Redesigning a minibinder for a MmyB-like protein

The target was the MmyB-like transcription regulator ligand binding domain-containing protein from Rathayibacter.

Target sequence: MDDGPDVPREQGRPLPAPRTEQSAVLLDRHLRVLSATPLAQALSPHFREGADLARSTFLDVLDLQDLPCWRDAAEQVTALLSASLDRHHGDREFRSIVGDLSVSSPAFAAAWARDAPVRGSGSVRFLGTAVGTVPLDYRLARPPHDDERTLLLFEPADAAARRALERLAVTVREPPRSA

Starting binder sequence: SGMSKKDRRFWYQAKLDHYIKNLPITKRLTKIEEKNGSPETAKELKDEVPVIKKNIKILKKLLAQ

In silico complex, binder last:
Amino acid sequence: MDDGPDVPREQGRPLPAPRTEQSAVLLDRHLRVLSATPLAQALSPHFREGADLARSTFLDVLDLQDLPCWRDAAEQVTALLSASLDRHHGDREFRSIVGDLSVSSPAFAAAWARDAPVRGSGSVRFLGTAVGTVPLDYRLARPPHDDERTLLLFEPADAAARRALERLAVTVREPPRSA
Amino acid sequence: SGMSKKDRRFWYQAKLDHYIKNLPITKRLTKIEEKNGSPETAKELKDEVPVIKKNIKILKKLLAQ
């Protein structure tokens, strides 16, 4: 089982807010978003429920503004897809997904050929959120006895990211009125 | 081939909805930070407004094709 991250012990504050304010995404074997916390959905349209994360990662031209951060995410998405294919090689849908992406995305074809292993954690910067750029660290977890699903968890990379994420969380609970 | 027109339009619409929802939020947060908060944060949020507006315009053009 994956170990949970070390939570910073003391920041001179009361106990943290309930877990329902965390950024979490649950993915099926094809990396489709089965569910995502409201905060995760506020971070990125990639995490809209029902979204096809594999396709959206490689076809979203607007996210290429921070190419090194996107490249790390794209490599991990590719690795996750490859690992899922290996566990489910009788599932013909993977041929369609890989074939479509290989034809439409040279970046996907290159990442697929690299065949990098899945990494359990990394970093990502969410551009264009309602509070600007939010740099987060992610972790991957697999529920016990579940070879299909992946849980993607995000935590703030630093104190500024934590404050930005808290501002974003407030907007999810109490969105501003349009006027 | 590669990626269907339906998949691309779904994605562009999702991003458009995201930015349309964010625009008034970013504007309000800018005003809050200008009045009661950090000048640096207020400037960062204020500078995001034209970026969000530009992205909305681009996505509307892509969806109109």

All structures and changes in binding described here were computed, and none was confirmed by measurement.

The first step was T26D, in the binder's first helix, where the threonine made a hydrogen bond to the backbone of the target's A130. The variant was predicted to bind far less tightly than the starting design. It had no reliable placement on the target. Threonine's hydroxyl can donate a hydrogen bond, whereas charged aspartate can only accept one, so the replacement may have left an unsatisfied charge against the target's backbone.

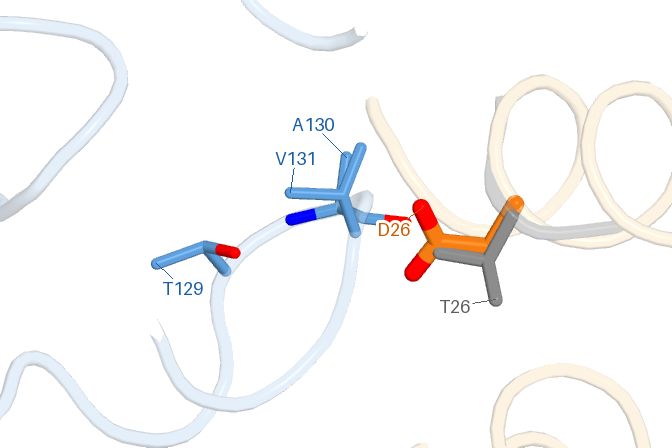
T26D overlaid on the earlier design's pose near target T129, A130 and V131, with the old side chain gray, the new one orange and the target's residues blue. Throughout, dashed lines are the polar contacts of just the one model drawn; only those that persist from model to model count as bonds in the text.

Next came M3Y, in the binder's N-terminal loop. The methionine rested against the target's L59 and S104. Predicted binding was worse than that of the starting design. The tyrosine found no lasting contact, although binder W11 picked up target A51. A flexible methionine can probably settle onto this patch in a way that a rigid ring cannot.

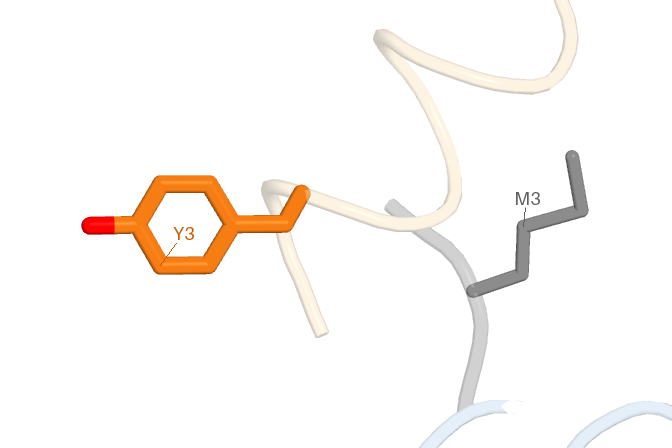
M3Y, with the old binder laid onto the new pose and no target residue near enough to draw.

R28T replaced an arginine in the first helix that only grazed the target's P176. Against the starting design, the prediction came out weaker. The threonine did pack against P176, so the contacts do not explain the loss.

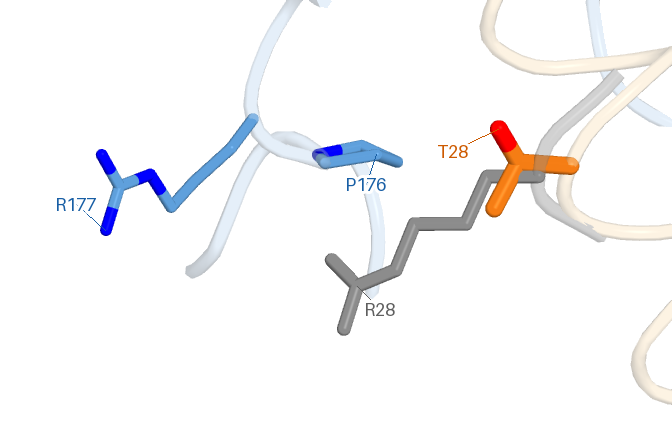
R28T beside target P176 and R177.

In the binder's second helix, E48N replaced a glutamate that lay against the target's G132. The modelled complex became more stable. The asparagine kept that contact and added a hydrogen bond to the backbone of target T129. Elsewhere, binder T41 reached target R167 and binder N55 and I58 reached target L64, while binder W11 stopped packing on target D60. A short, neutral amide that can donate a hydrogen bond likely suited the exposed backbone of this target loop. E48N was carried forward, making this the best design so far.

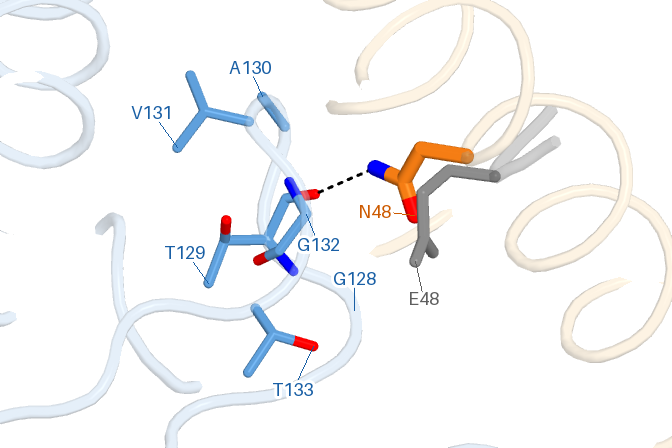
E48N alongside the target loop from G128 to T133.

The following step was N22L, in the first helix. The asparagine formed a hydrogen bond to the backbone of target G128 and packed against A130. The replacement was expected to lower affinity sharply relative to the best design so far. No convincing bound arrangement emerged. Leucine is close to asparagine in size but has no polar group, which suggests that filling the space was not enough here.

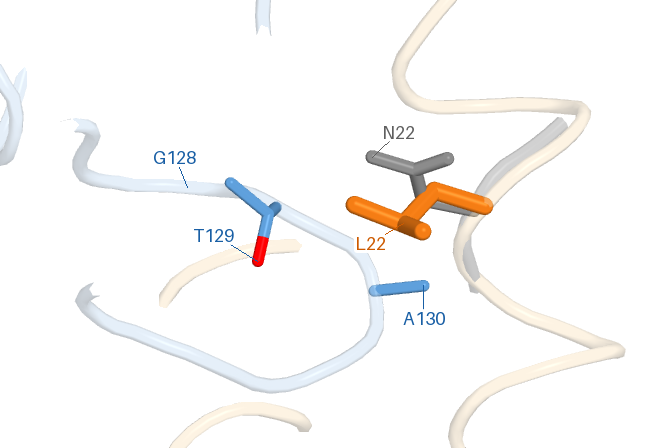
N22L overlaid on the earlier design's pose near target G128, T129 and A130.

S1L changed the binder's first residue, a serine that only brushed the target's V103 and S104. One would expect this variant, on the modelling, to bind more weakly than the best design so far. The leucine made no consistent contact, though binder K15 gained one with target P45. A greasy side chain on a loose chain end may have had nothing to offer, but the contacts give no clear reason for a loss.

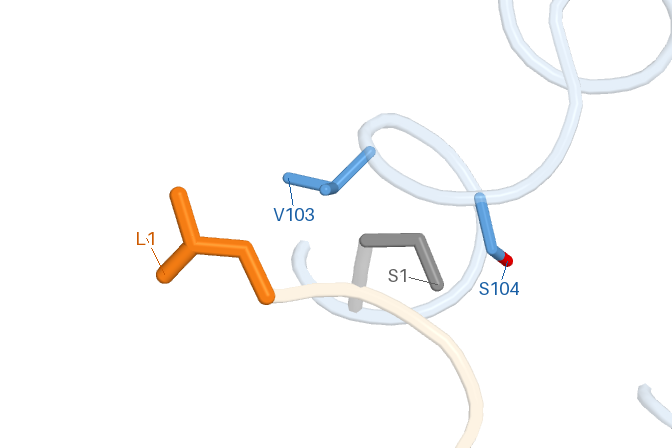
S1L near target V103 and S104.

Back in the first helix, H18F replaced a histidine that sat against the target's S44 and P45. The variant was predicted to bind more tightly than the best design so far. The phenylalanine retained those neighbors and extended to target A42 and L43. Binder F10 gained target G50 and A51, and binder A14 met target R48, while binder Y19, T41 and N48 lost their packing on target G128, R167 and G132, respectively. The larger, nonpolar ring probably covered this mostly hydrophobic patch better. H18F joined E48N in the best design so far.

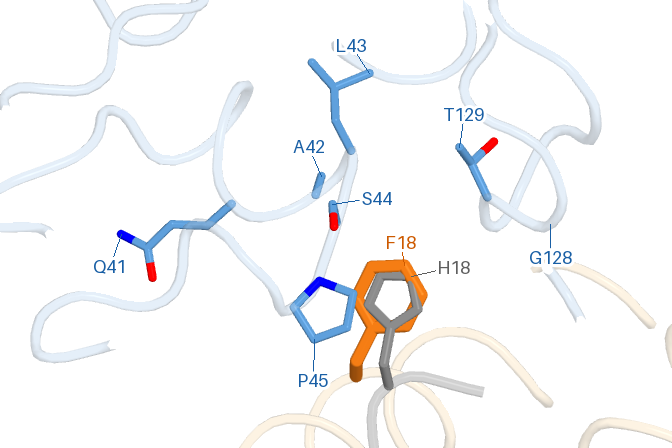
H18F with target Q41 through P45, G128 and T129.

L45H altered a leucine in the second helix that packed against the target's V131. Computed binding was much worse than that of the best design so far. The histidine still touched V131, but neighboring binder E44 lost its hydrogen bond to target T133. A flat, polar ring was likely a poor substitute for leucine against a valine, even though the contact survived.

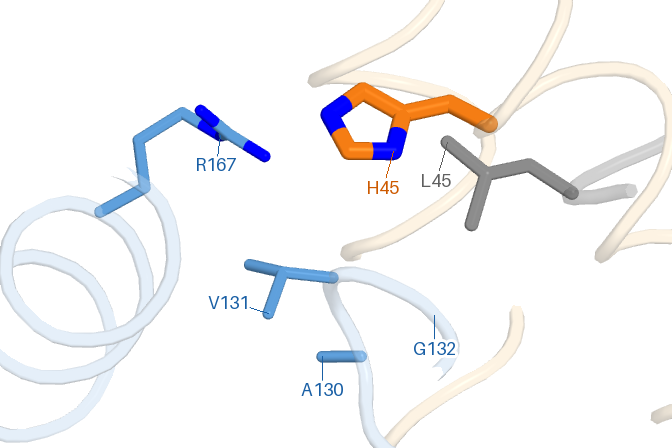
L45H near target A130, V131, G132 and R167.

L45S put serine in place of the same leucine, the binder's partner for target V131. Set against the best design so far, it was predicted to be weaker. The serine left V131 and made a hydrogen bond to target R167. Binder E44 traded its bond with the target's T133 backbone for a salt bridge with R167. Binder Y19 and R28 gained packing, while F10 lost its own. The new polar contacts apparently did not repay the loss of hydrophobic packing on V131.

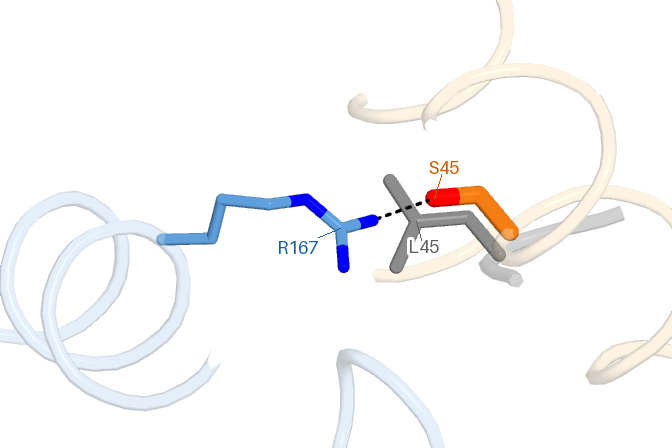
L45S near target R167, with the old binder laid onto the new pose.

The next replacement was F18T, at the binder phenylalanine that spanned target A42 through P45. The modelled complex was far less stable than with the best design so far. The threonine reached only P45, and the binder shifted on the target. Binder M3 lost target R55 and binder F10 lost target G50 and A51, although binder Y19 and T41 regained their partners. Threonine was probably too small to cover the patch.

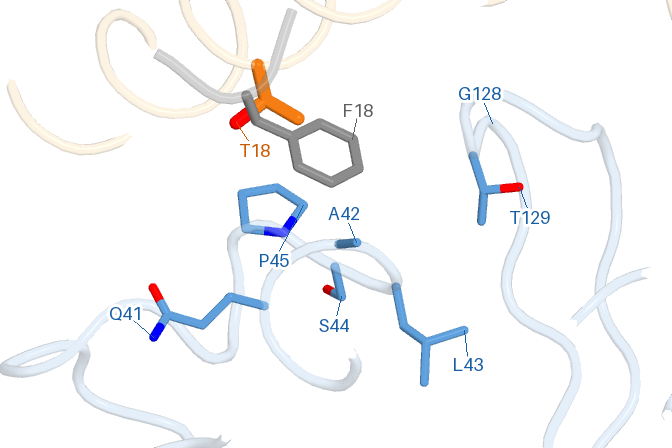
F18T with target Q41 through P45, G128 and T129.

N22D changed the binder asparagine that, in the best design so far, packed against target A130. This replacement was expected to reduce affinity greatly. As with leucine, the binder could not be placed with confidence. Aspartate keeps asparagine's shape but adds a charge and gives up the hydrogen bond donor. Together, the two variants suggest that this spot needs a side chain that is both polar and neutral.

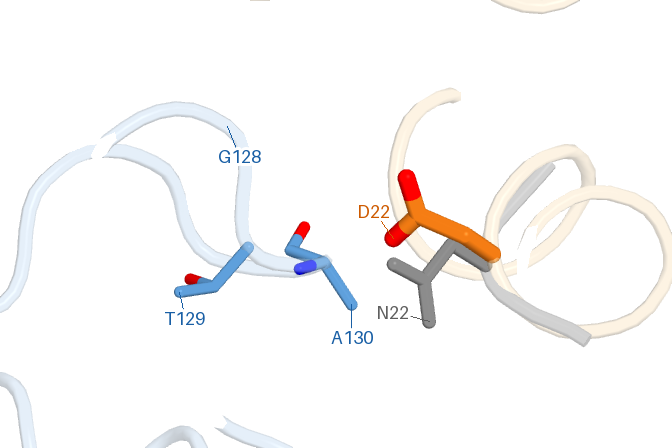
N22D overlaid on the earlier design's pose near target G128, T129 and A130.

Q13M replaced a glutamine in the first helix that made only glancing contact with the target's R48. The calculations would lead one to expect weaker binding than with the best design so far. The methionine did not settle on the target. Binder Y19, L29 and T41 gained contacts, while F10 lost its packing and E44 its bond to the target's T133 backbone. These scattered changes offer no clear explanation.

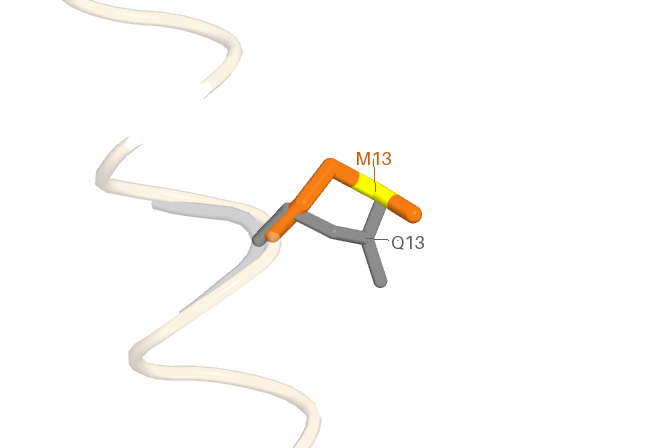
Q13M, with the old binder laid onto the new pose and no target residue near enough to draw.

In the second helix, V51F replaced a valine that lay against the target's Q65. The variant was predicted to hold the target more tightly than the best design so far. The phenylalanine packed against target L127 and G128 instead. Binder Y19 returned to G128, and binder N22 and T41 picked up target T129 and R167. Binder F10 lost its packing, and binder D17 lost a salt bridge with target R48. The ring likely helped by reaching a leucine and the open surface of a glycine that valine was too short to cover. V51F was kept alongside E48N and H18F.

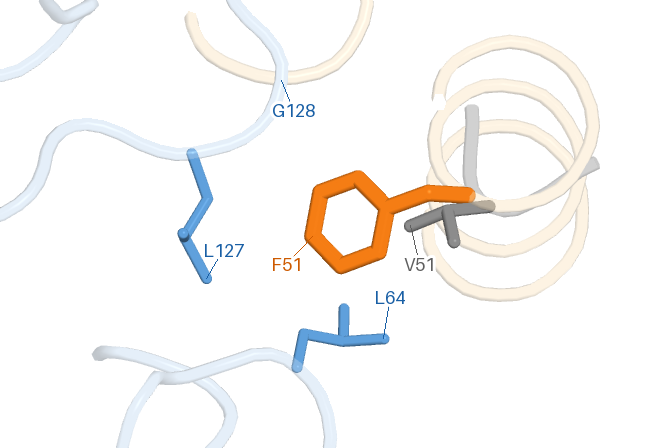
V51F near target L64, L127 and G128, with the old binder laid onto the new pose.

N48E restored the binder's original glutamate in place of the asparagine, which bonded to the backbone of target T129 and packed against G132. Predicted binding was worse than that of the best design so far. The glutamate stayed on G132 but moved its hydrogen bonding to the backbone and side chain of target T133. Binder E44 lost its own bond to that backbone, and binder T41 left target R167, while binder W11 regained target D60. Glutamate may have competed with E44 while leaving T129 without its partner. Asparagine had now been favored in both directions of the swap.

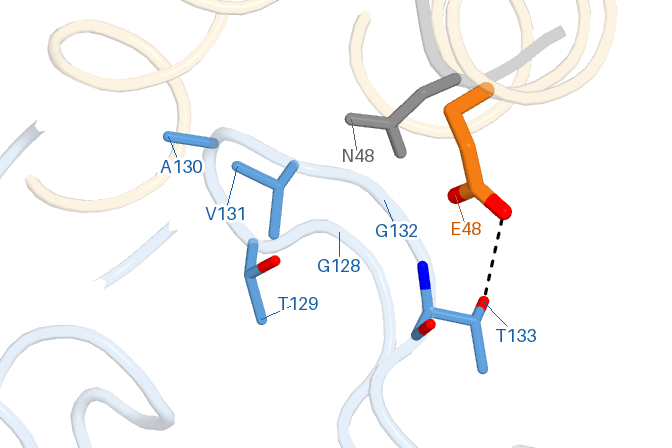
N48E alongside the target loop from G128 to T133.

L45E placed a glutamate where the binder's leucine met target V131. Compared with the best design so far, the prediction was much weaker. The glutamate abandoned V131 and formed hydrogen bonds to the backbone and side chain of target T133. Further away, binder M3 lost target L101 and S104 and binder R8 lost target L59, while binder Y12 and I58 gained target D60 and D63. As with histidine and serine, a polar side chain seemed unable to replace leucine's hydrophobic fit.

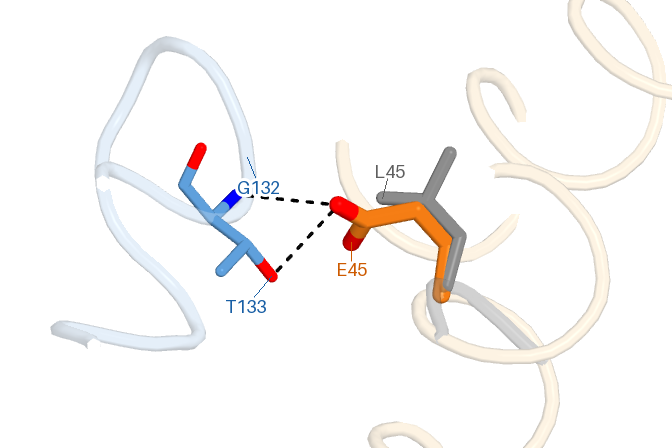
L45E near target G132 and T133, with the old binder laid onto the new pose.

F18T was then tried in the design carrying V51F, where binder F18 still covered target A42 through P45. The computed complex was less stable than with the best design so far. The threonine again touched only P45. Binder W11 lost target P45 and L59 and binder M3 lost target S104, while binder Y12 gained target V61. The drop was smaller than before, but it again suggested that this patch needs a large side chain.

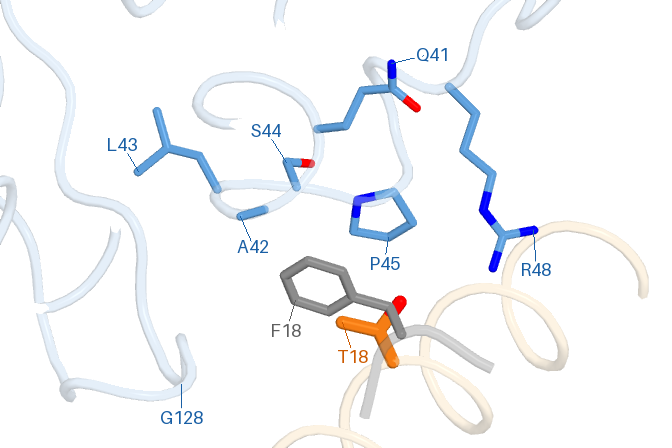
F18T with target Q41 through P45, R48 and G128.

The best design overall carried H18F, E48N and V51F. It was predicted to bind far better than the starting design, with a confidently modelled interface.

Final binder sequence: SGMSKKDRRFWYQAKLDFYIKNLPITKRLTKIEEKNGSPETAKELKDNVPFIKKNIKILKKLLAQ

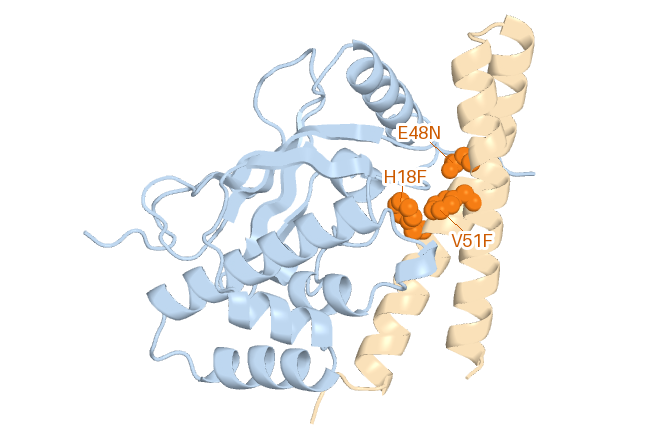
The whole final complex, with the target pale blue, the binder pale orange and the side chains that differ from the start as orange spheres.

For this target, the predictions favor a binder that meets the loop from L127 to T133 with both polar and hydrophobic side chains. Neutral hydrogen bond donors suit its backbone, with binder N22 at target G128, binder T26 at target A130 and binder N48 at target T129. Nonpolar packing flanks them, with binder L45 on target V131 and binder F51 on target L127 and G128. Away from that loop, the predictions favor a large hydrophobic ring at binder position 18, over target A42 to P45, and a flexible methionine at position 3, near target L59 and S104. Binder W11 and K15 also engage target P45 and D60, though neither was varied.

The predictions argue against acidic side chains at binder positions 22, 26, 45 and 48, leucine at 22, polar residues at 45, a small residue such as threonine at 18 and tyrosine at 3. They also disfavor the replacements tried at the fringe positions 1, 13 and 28. New hydrogen bonds were no guarantee of better predicted binding, especially when they cost the hydrophobic contact with target V131.